The target is a TonB C-terminal domain-containing protein from Oxalobacteraceae.

Target sequence: MERTPPRTPAAIQLAANIDAYKSLAAQQIMAANGAYTFNGRLPPLLPAIVVLDLSVGPDGELKSVRVHRSRDSEASAAALAAVRRVQELFPPAAHLMHRHARTFDFSETFLFNEQYRFQLRTLSGPQ

Starting binder sequence: MESEEEFVRENAEEFIRLWQEIFALIEESKDEAEKQRLLDIIFNSEDYRELFRELKRFLRRLKQ

In silico complex, binder last:
């Protein structure tokens, strides 16, 4: 079993803007949840959609994760668990934060298929 | 009448494009009220026929 800590991605994790930040954070969530995700095109039927609000500290420590919108309690629990499975820090956020802000706040939307595996809206871009 | 699943499958490619357009628009929009209206459509529509109709209407209004 590999005993070294996970390597940081490609040298720099400083996101240039909010969209880049959300993309990096979404990639971390996906990486922590391989058994719970699906690949490929977004299906036309999405039985559950869950919007989460996340708050991280300047160094990327997850401070809170909350359900903003959902109609499906099991999907809500799965989305919260998926975020909490991320064991490393989220990307550094200090450079994106207003002076004196305590957290960097952003949202992510979980899109569940019929097998209740998910994609993240941030990574389900246009085809 | 067709089941909701049959309706979605008969319109699958349009639904896929619709989802992609809606989510891209949320990412680009600076208008939080418009984002909230979109979320209301998604979370309050009674079925996929209503959802399909309301999302198409929403996009048409924004593209004017």
């Amino acid at each position: 079993m590999e005993r070294t800590p996970p390597r940081t991605p490609a040298a720099i994790q400083l996101a240039a803007n909010i969209d880049a930040y959300k993309s990096l954070a979404a990639q971390q969530i996906m990486a922590a949840n391989g058994a719970y995700t699906f690949n490929g095109r977004l299906p036309p039927l999405l039985p559950a959609i869950v919007v989460l609000d996340l708050s991280v500290g300047p160094d990327g420590e997850l401070k809170s994760v909350r359900v903003h919108r959902s109609r499906d309690s099991e999907a809500s629990a799965a989305a919260l668990a998926a975020v909490r499975r991320v064991q490393e820090l989220f990307p550094p956020a200090a450079h994106l934060m207003h002076r004196h802000a305590r957290t960097f706040d952003f949202s992510e939307t979980f899109l569940f298929n019929e097998q209740y595996r998910f994609q993240l809206r941030t990574l389900s871009g246009p085809q | 009448m067709e089941s909701e699943e049959e309706f979605v499958r008969e319109n699958a490619e349009e639904f896929i494009r619709l989802w992609q357009e809606i989510f891209a628009l949320i990412e680009e929009s600076k208008d939080e009220a418009e984002k909230q209206r979109l979320l209301d459509i998604i979370f309050n529509s009674e079925d996929y026929r209503e959802l399909f109709r309301e999302l198409k209407r929403f996009l048409r209004r924004l593209k004017q």

All structures and outcomes below were computed with a prediction model, and real binding may differ.

The first trial made the swap Q20→H in the binder's first helix, where the glutamine only grazed target G125 and Q127. The variant ranked about level with the starting design, which remained the parent sequence. The histidine rested against target L42, but that contact brought no evident benefit.

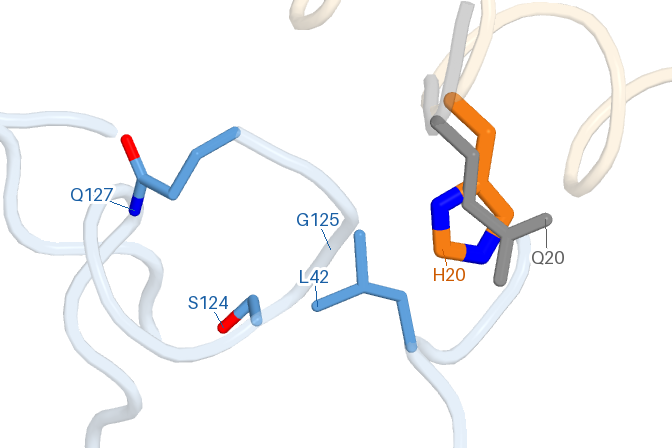
Q20→H near target L42, S124, G125 and Q127, with the old side chain in gray, the new one in orange and target residues in blue. Only one of the repeated predictions is pictured each time, with dashes for its possible hydrogen bonds; the text follows the consensus of the predictions, so the two can differ.

Trial 2 combined Q20→H with Q36→E in the second helix, where Q36 made only glancing contact with target H68 and R69. The pair outperformed the parent sequence in silico and was carried forward. E36 formed a hydrogen bond to target H68 and a salt bridge with R69, while H20 packed against target L42, G125 and P126. Since the histidine alone had changed little, the new charge pair probably helped, although E36 was never tested separately.

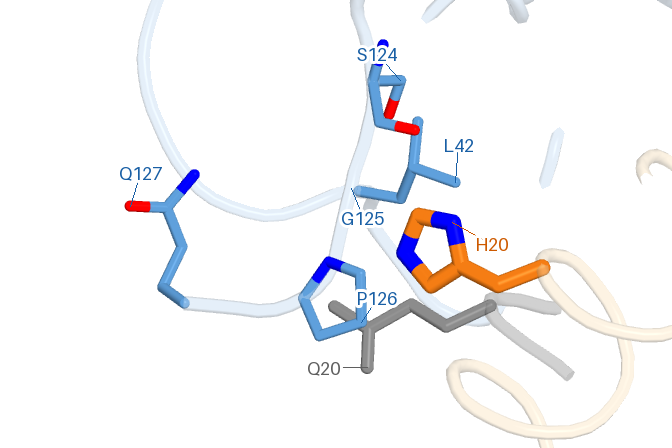
Q20→H with target L42, S124, G125, P126 and Q127.

Trial 3 introduced A12→M and F23→Y in the first helix. A12 lay against target P44, and F23 against target I49, L111 and R121. The variant ranked far worse, and no reliable complex could be modelled. Methionine may have crowded the proline, or the tyrosine hydroxyl may have suited the largely nonpolar patch poorly; the two effects could not be separated.

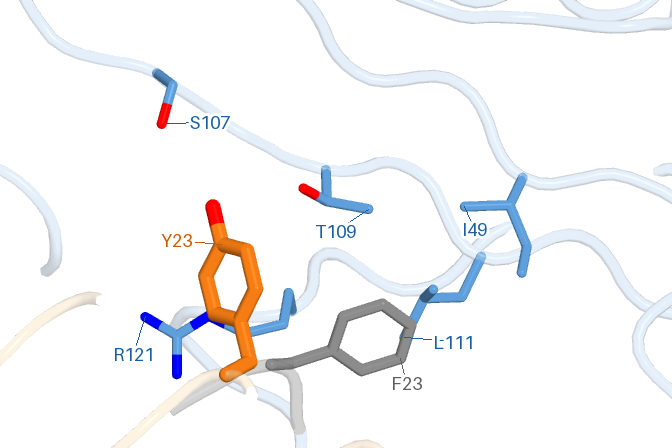
F23→Y overlaid on the earlier design's pose, with target I49, S107, T109, L111 and R121.

In trial 4, H20→N accompanied F43→D. H20 touched target L42, G125 and P126. F43, in the second helix, nestled among target I49, V51, R69, S70 and R71, and made a backbone hydrogen bond to R71. Predicted affinity decreased sharply, and the binder's placement became uncertain. Despite the nearby arginines, a small charged group was probably a poor replacement for a ring covering isoleucine and valine, though N20 may also have contributed.

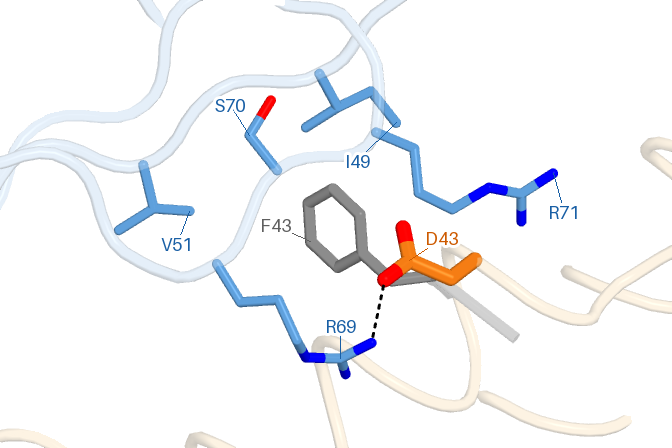
F43→D among target I49, V51, R69, S70 and R71.

Trial 5 made E13→K and I16→V in the first helix, where E13 formed a salt bridge with target R41 and I16 touched target P44. The ranking hardly moved, and the parent sequence was retained. K13 found no lasting partner, while V16 still reached P44. Binder W19 gained packing against that proline, and binder Y48 a hydrogen bond to the backbone of target L46. Either the salt bridge mattered little or these gains offset its loss.

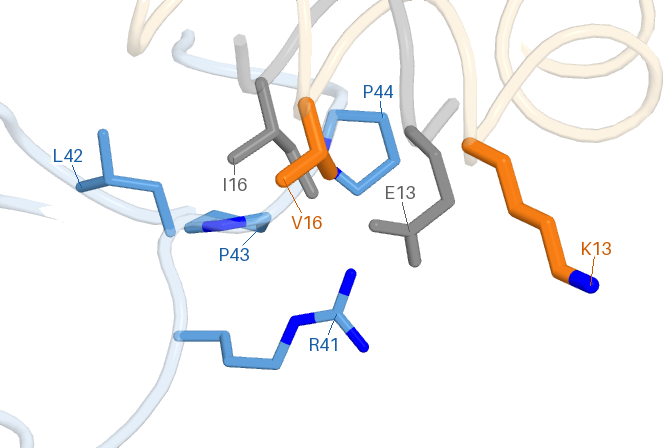
I16→V and E13→K beside target R41, L42, P43 and P44.

Trial 6 tested E2→Q at the start of the first helix, a position without persistent target contact. Predicted affinity was essentially unchanged, and the swap was not kept. The glutamine also stayed clear of the target, which probably made the lost charge unimportant.

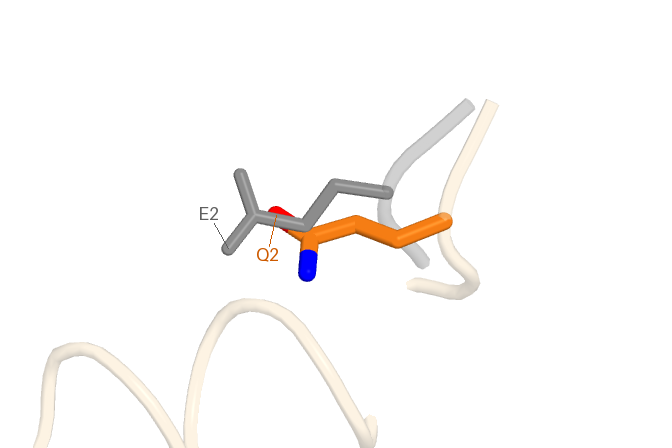
E2→Q, with no target residue near enough to draw.

Trial 7 reversed a charge in the first helix with E5→R. The glutamate had no stable contact in the parent sequence, although in the starting design it had lain near the similarly charged target E114. This variant ranked better and became the parent sequence. R5 formed a salt bridge with E114 and packed against target L45, and binder Y48 regained its hydrogen bond to the target L46 backbone. Replacing a possible repulsion with an attraction was the likely source of the gain.

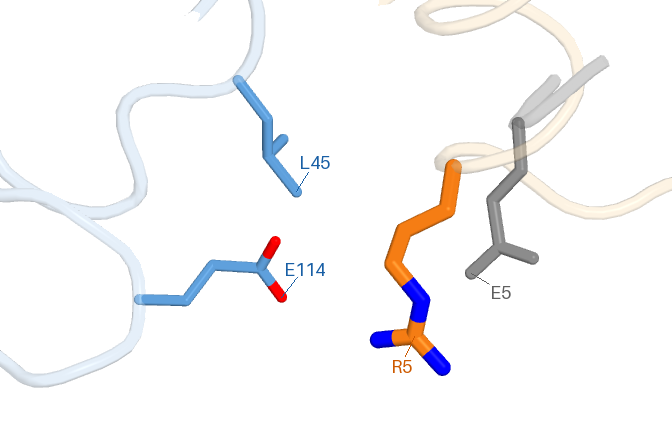
E5→R with target L45 and E114.

Trial 8 paired L39→M with F43→Y in the second helix. L39 leaned on target R69, next to the site F43 occupied between target I49, V51 and R69 through R71. The pair underperformed badly in silico and yielded no dependable binding geometry. Both swaps were chemically modest, which suggested little room for an added hydroxyl, a differently shaped chain, or both.

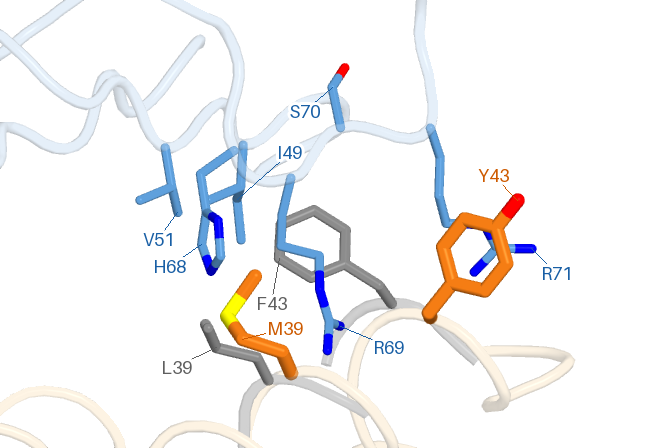
F43→Y and L39→M overlaid on the earlier design's pose, with target I49, V51, H68, R69, S70 and R71.

Trial 9 made the single swap F15→L in the first helix, where the phenylalanine lay against target P44. Predicted affinity increased greatly, and the leucine was carried forward. L15 touched the same proline, so the contacts did not explain the size of the gain. A smaller nonpolar side chain may have let the helix settle more comfortably against the target loop.

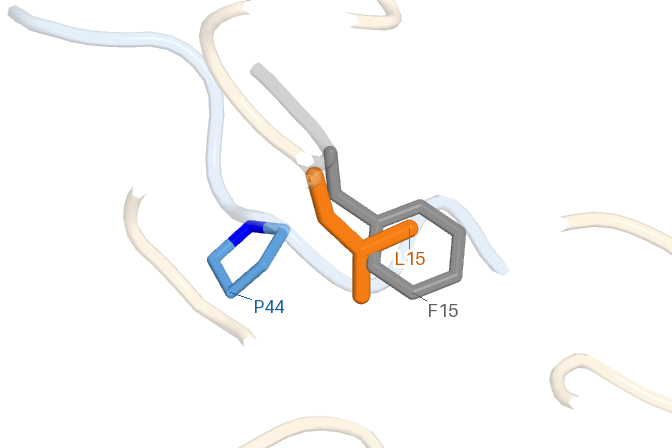
F15→L beside target P44.

In trial 10, D47→N altered the loop between the binder's second and third helices, at a residue with no sustained target contact. The variant performed on a par with the parent sequence in silico and was set aside. N47 made no contact either, and its similar shape probably preserved the loop.

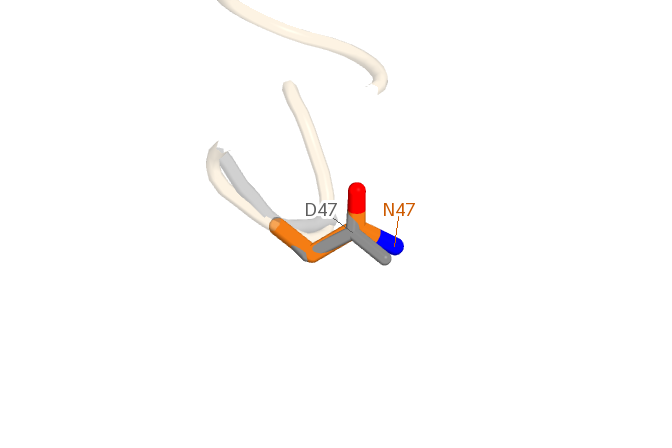
D47→N, with no target residue within drawing range.

Trial 11 placed E54→K in the third helix, where the glutamate did not engage the target. It ranked neither better nor worse, leaving the parent sequence in place. The lysine likewise had no target partner, so the sign of this charge seemed to matter little.

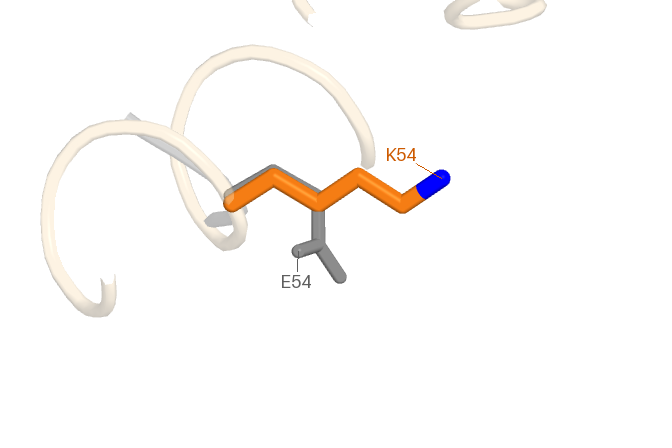
E54→K, with no target residue close enough to show.

Trial 12 combined R5→Q with F43→H. R5 held the salt bridge to target E114, and F43 covered target I49 and V51 alongside R69 through R71. The result ranked far worse, with no trustworthy model of the complex. Glutamine could not supply the charge pair, and histidine offered a smaller, more polar ring to a hydrophobic site. Either change could have been costly.

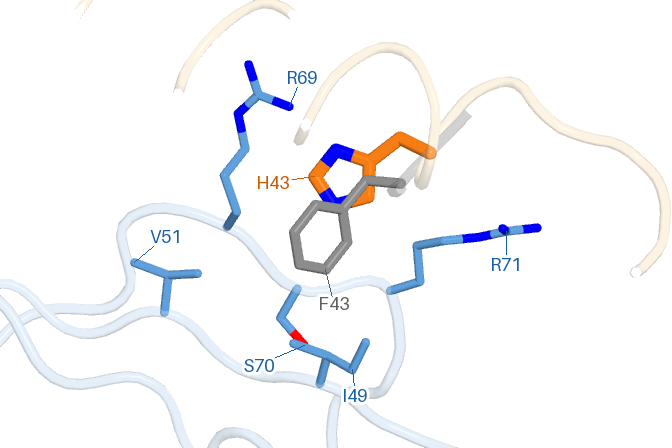
F43→H overlaid on the earlier design's pose, with target I49, V51, R69, S70 and R71.

Trial 13 made F23→S and E27→K, one turn apart on the first helix. F23 packed against target L111 and R121, and E27 formed a salt bridge with that arginine while sitting near the acidic target D19. Predicted affinity fell steeply, and the model could not place the binder with confidence. Serine removed most of the nonpolar surface and lysine set a positive charge beside R121, which together probably outweighed any relief near D19.

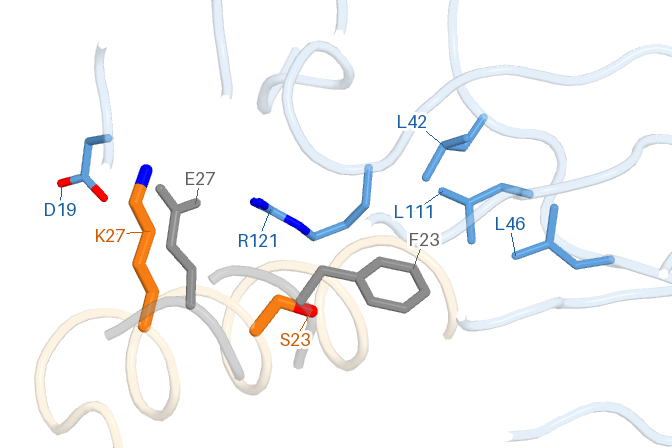
F23→S and E27→K overlaid on the earlier design's pose, with target D19, L42, L46, L111 and R121.

Trial 14 introduced D40→K and F43→L in the second helix. D40 formed a salt bridge with target R69, and F43 spanned target I49, V51 and R69 through R71. The variant underperformed the parent sequence by a wide margin in silico. K40 had no stable partner. L43 kept target I49, R69 and the backbone bond to R71, but no longer packed against V51, S70 or R71, and binder L39 lost a backbone hydrogen bond to R69. An underfilled site and a broken charge pair probably both counted.

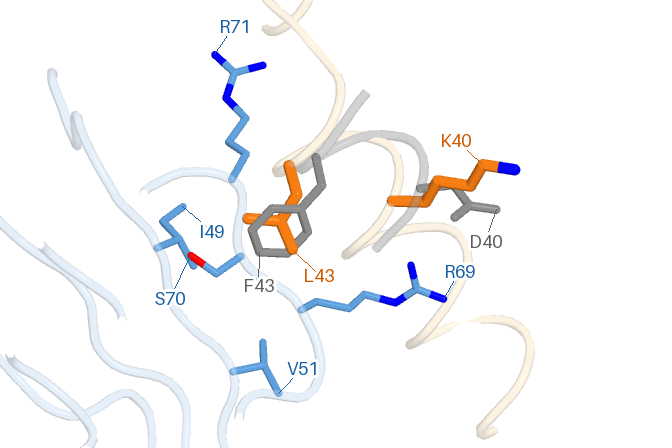
F43→L and D40→K with target I49, V51, R69, S70 and R71.

Trial 15 coupled I16→W with W19→G in the first helix. I16 touched target P44, while W19 packed against target P44, L46 and I49 and hydrogen-bonded to the P44 backbone. This design ranked far worse. G19 lost hold of the target, and W16 reached target L42 and Q127 instead of the proline. Binder H20, F23 and E27 also lost packing. The relocated tryptophan apparently could not replace the original, and glycine may have loosened the helix.

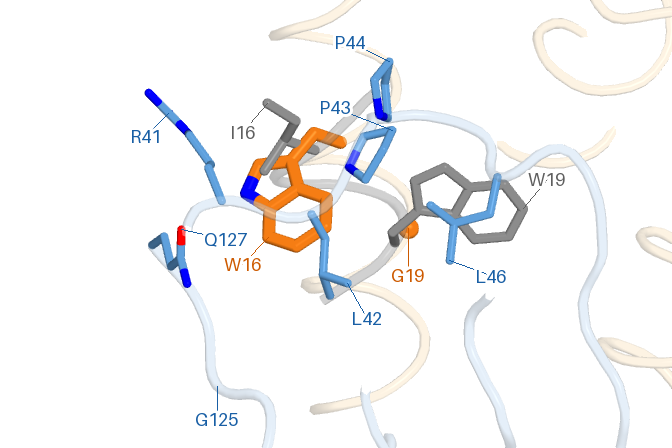
I16→W and W19→G with target R41, L42, P43, P44, L46, G125 and Q127.

Trial 16 tested L15→Y, replacing the leucine that rested on target P44. A large decrease in predicted affinity followed. Y15 only brushed the proline, and although binder I16 gained contact with target L42, binder Y48 lost its hydrogen bond to the target L46 backbone. Taken with the earlier phenylalanine result, this suggested that an aromatic ring fitted position 15 less well than leucine.

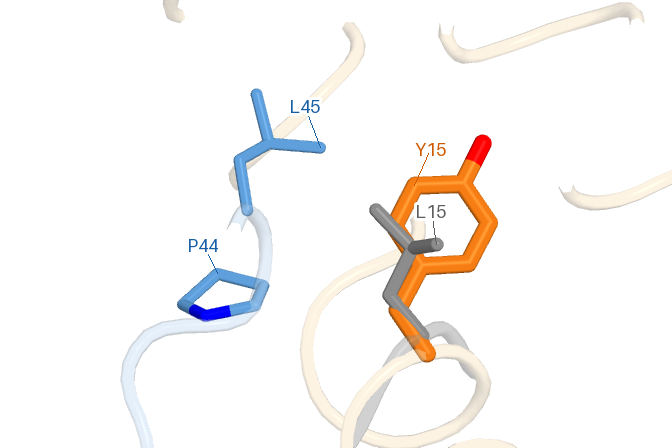
L15→Y beside target P44 and L45.

Trial 17 made I16→V alone, shortening a side chain that touched target P44. Its rank was much the same as that of the parent sequence, which was kept. Valine maintained the contact, while the salt bridge between binder E13 and target R41 disappeared. As in trial 5, neither the extra carbon nor that charge pair seemed essential.

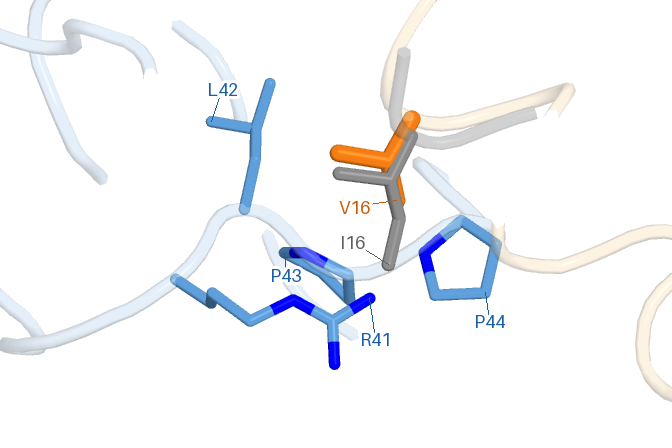
I16→V with target R41, L42, P43 and P44.

Trial 18 brought together E28→K in the first helix and F58→K in the third, neither of which positions had a steady target contact. The pair outperformed the parent sequence in silico and replaced it. Neither lysine engaged the target, but binder W19 gained packing against target L42 and binder F23 against target I49, while binder L39 lost its backbone bond to target R69. The benefit was presumably indirect, perhaps through helix packing or overall charge, and could not be assigned to either swap.

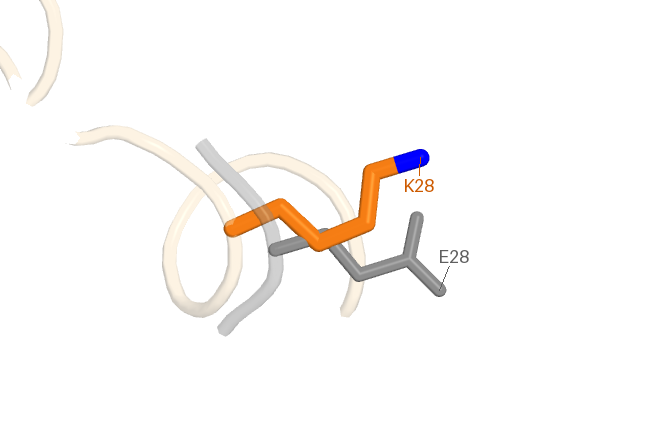
E28→K, with no target residue near enough to appear.

Trial 19 made L39→V in the second helix, where the leucine lay against target R69. The variant ranked far worse and was dropped. V39 still touched R69, but binder W19, H20 and F23 lost their packing against target L42, P126 and I49, respectively. Valine is shorter and less favorable in a helix, so it may have disturbed the way the binder's helices jointly met the target.

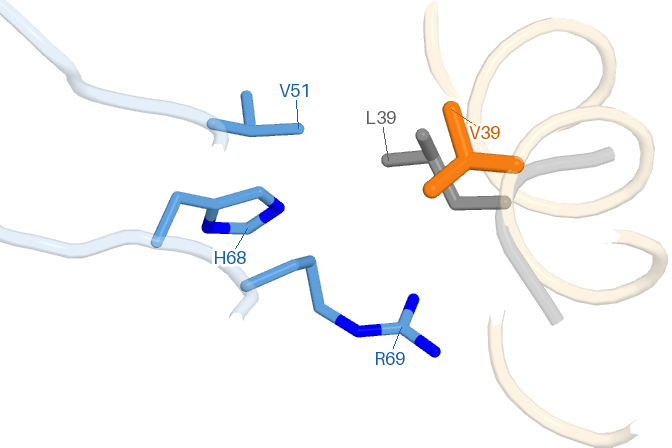
L39→V with target V51, H68 and R69.

The best design overall came from trial 18. It carried E5→R, F15→L, Q20→H, E28→K, Q36→E and F58→K, and ranked far better than the start, with a confidently modelled interface.

Final binder sequence: MESEREFVRENAEELIRLWHEIFALIEKSKDEAEKERLLDIIFNSEDYRELFRELKRKLRRLKQ

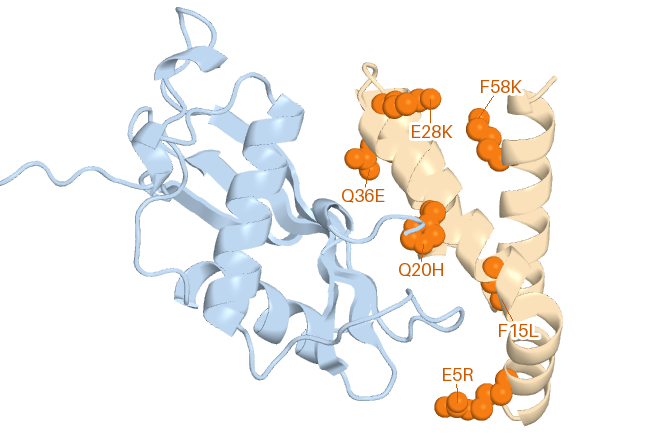
The final complex, with the target in pale blue, the binder in pale orange and side chains that differ from the start as orange spheres.

For this target, the predictions favored a hydrophobic center with complementary charges around it. Binder W19 and F23 covered the surface formed by target L42, P44, L46, I49 and L111, while binder F43 lay between target I49, V51 and R69 through R71. Every variant that replaced one of these aromatics ranked far worse, although each also carried a second swap. Single swaps gave firmer evidence for leucine at binder position 15, against target P44, and at position 39, against target R69. Position 16 accepted either isoleucine or valine.

Around that center, the predictions favored arginine at binder position 5 facing target E114, and acidic residues at 36 and 40 facing target R69 and at 27 facing target K22 and R121, though the acids were only tested in paired swaps. The changes to avoid were aromatic rings at 15, valine at 39 and, more tentatively, smaller or more polar residues at 19, 23 and 43, or lysines at 27 and 40.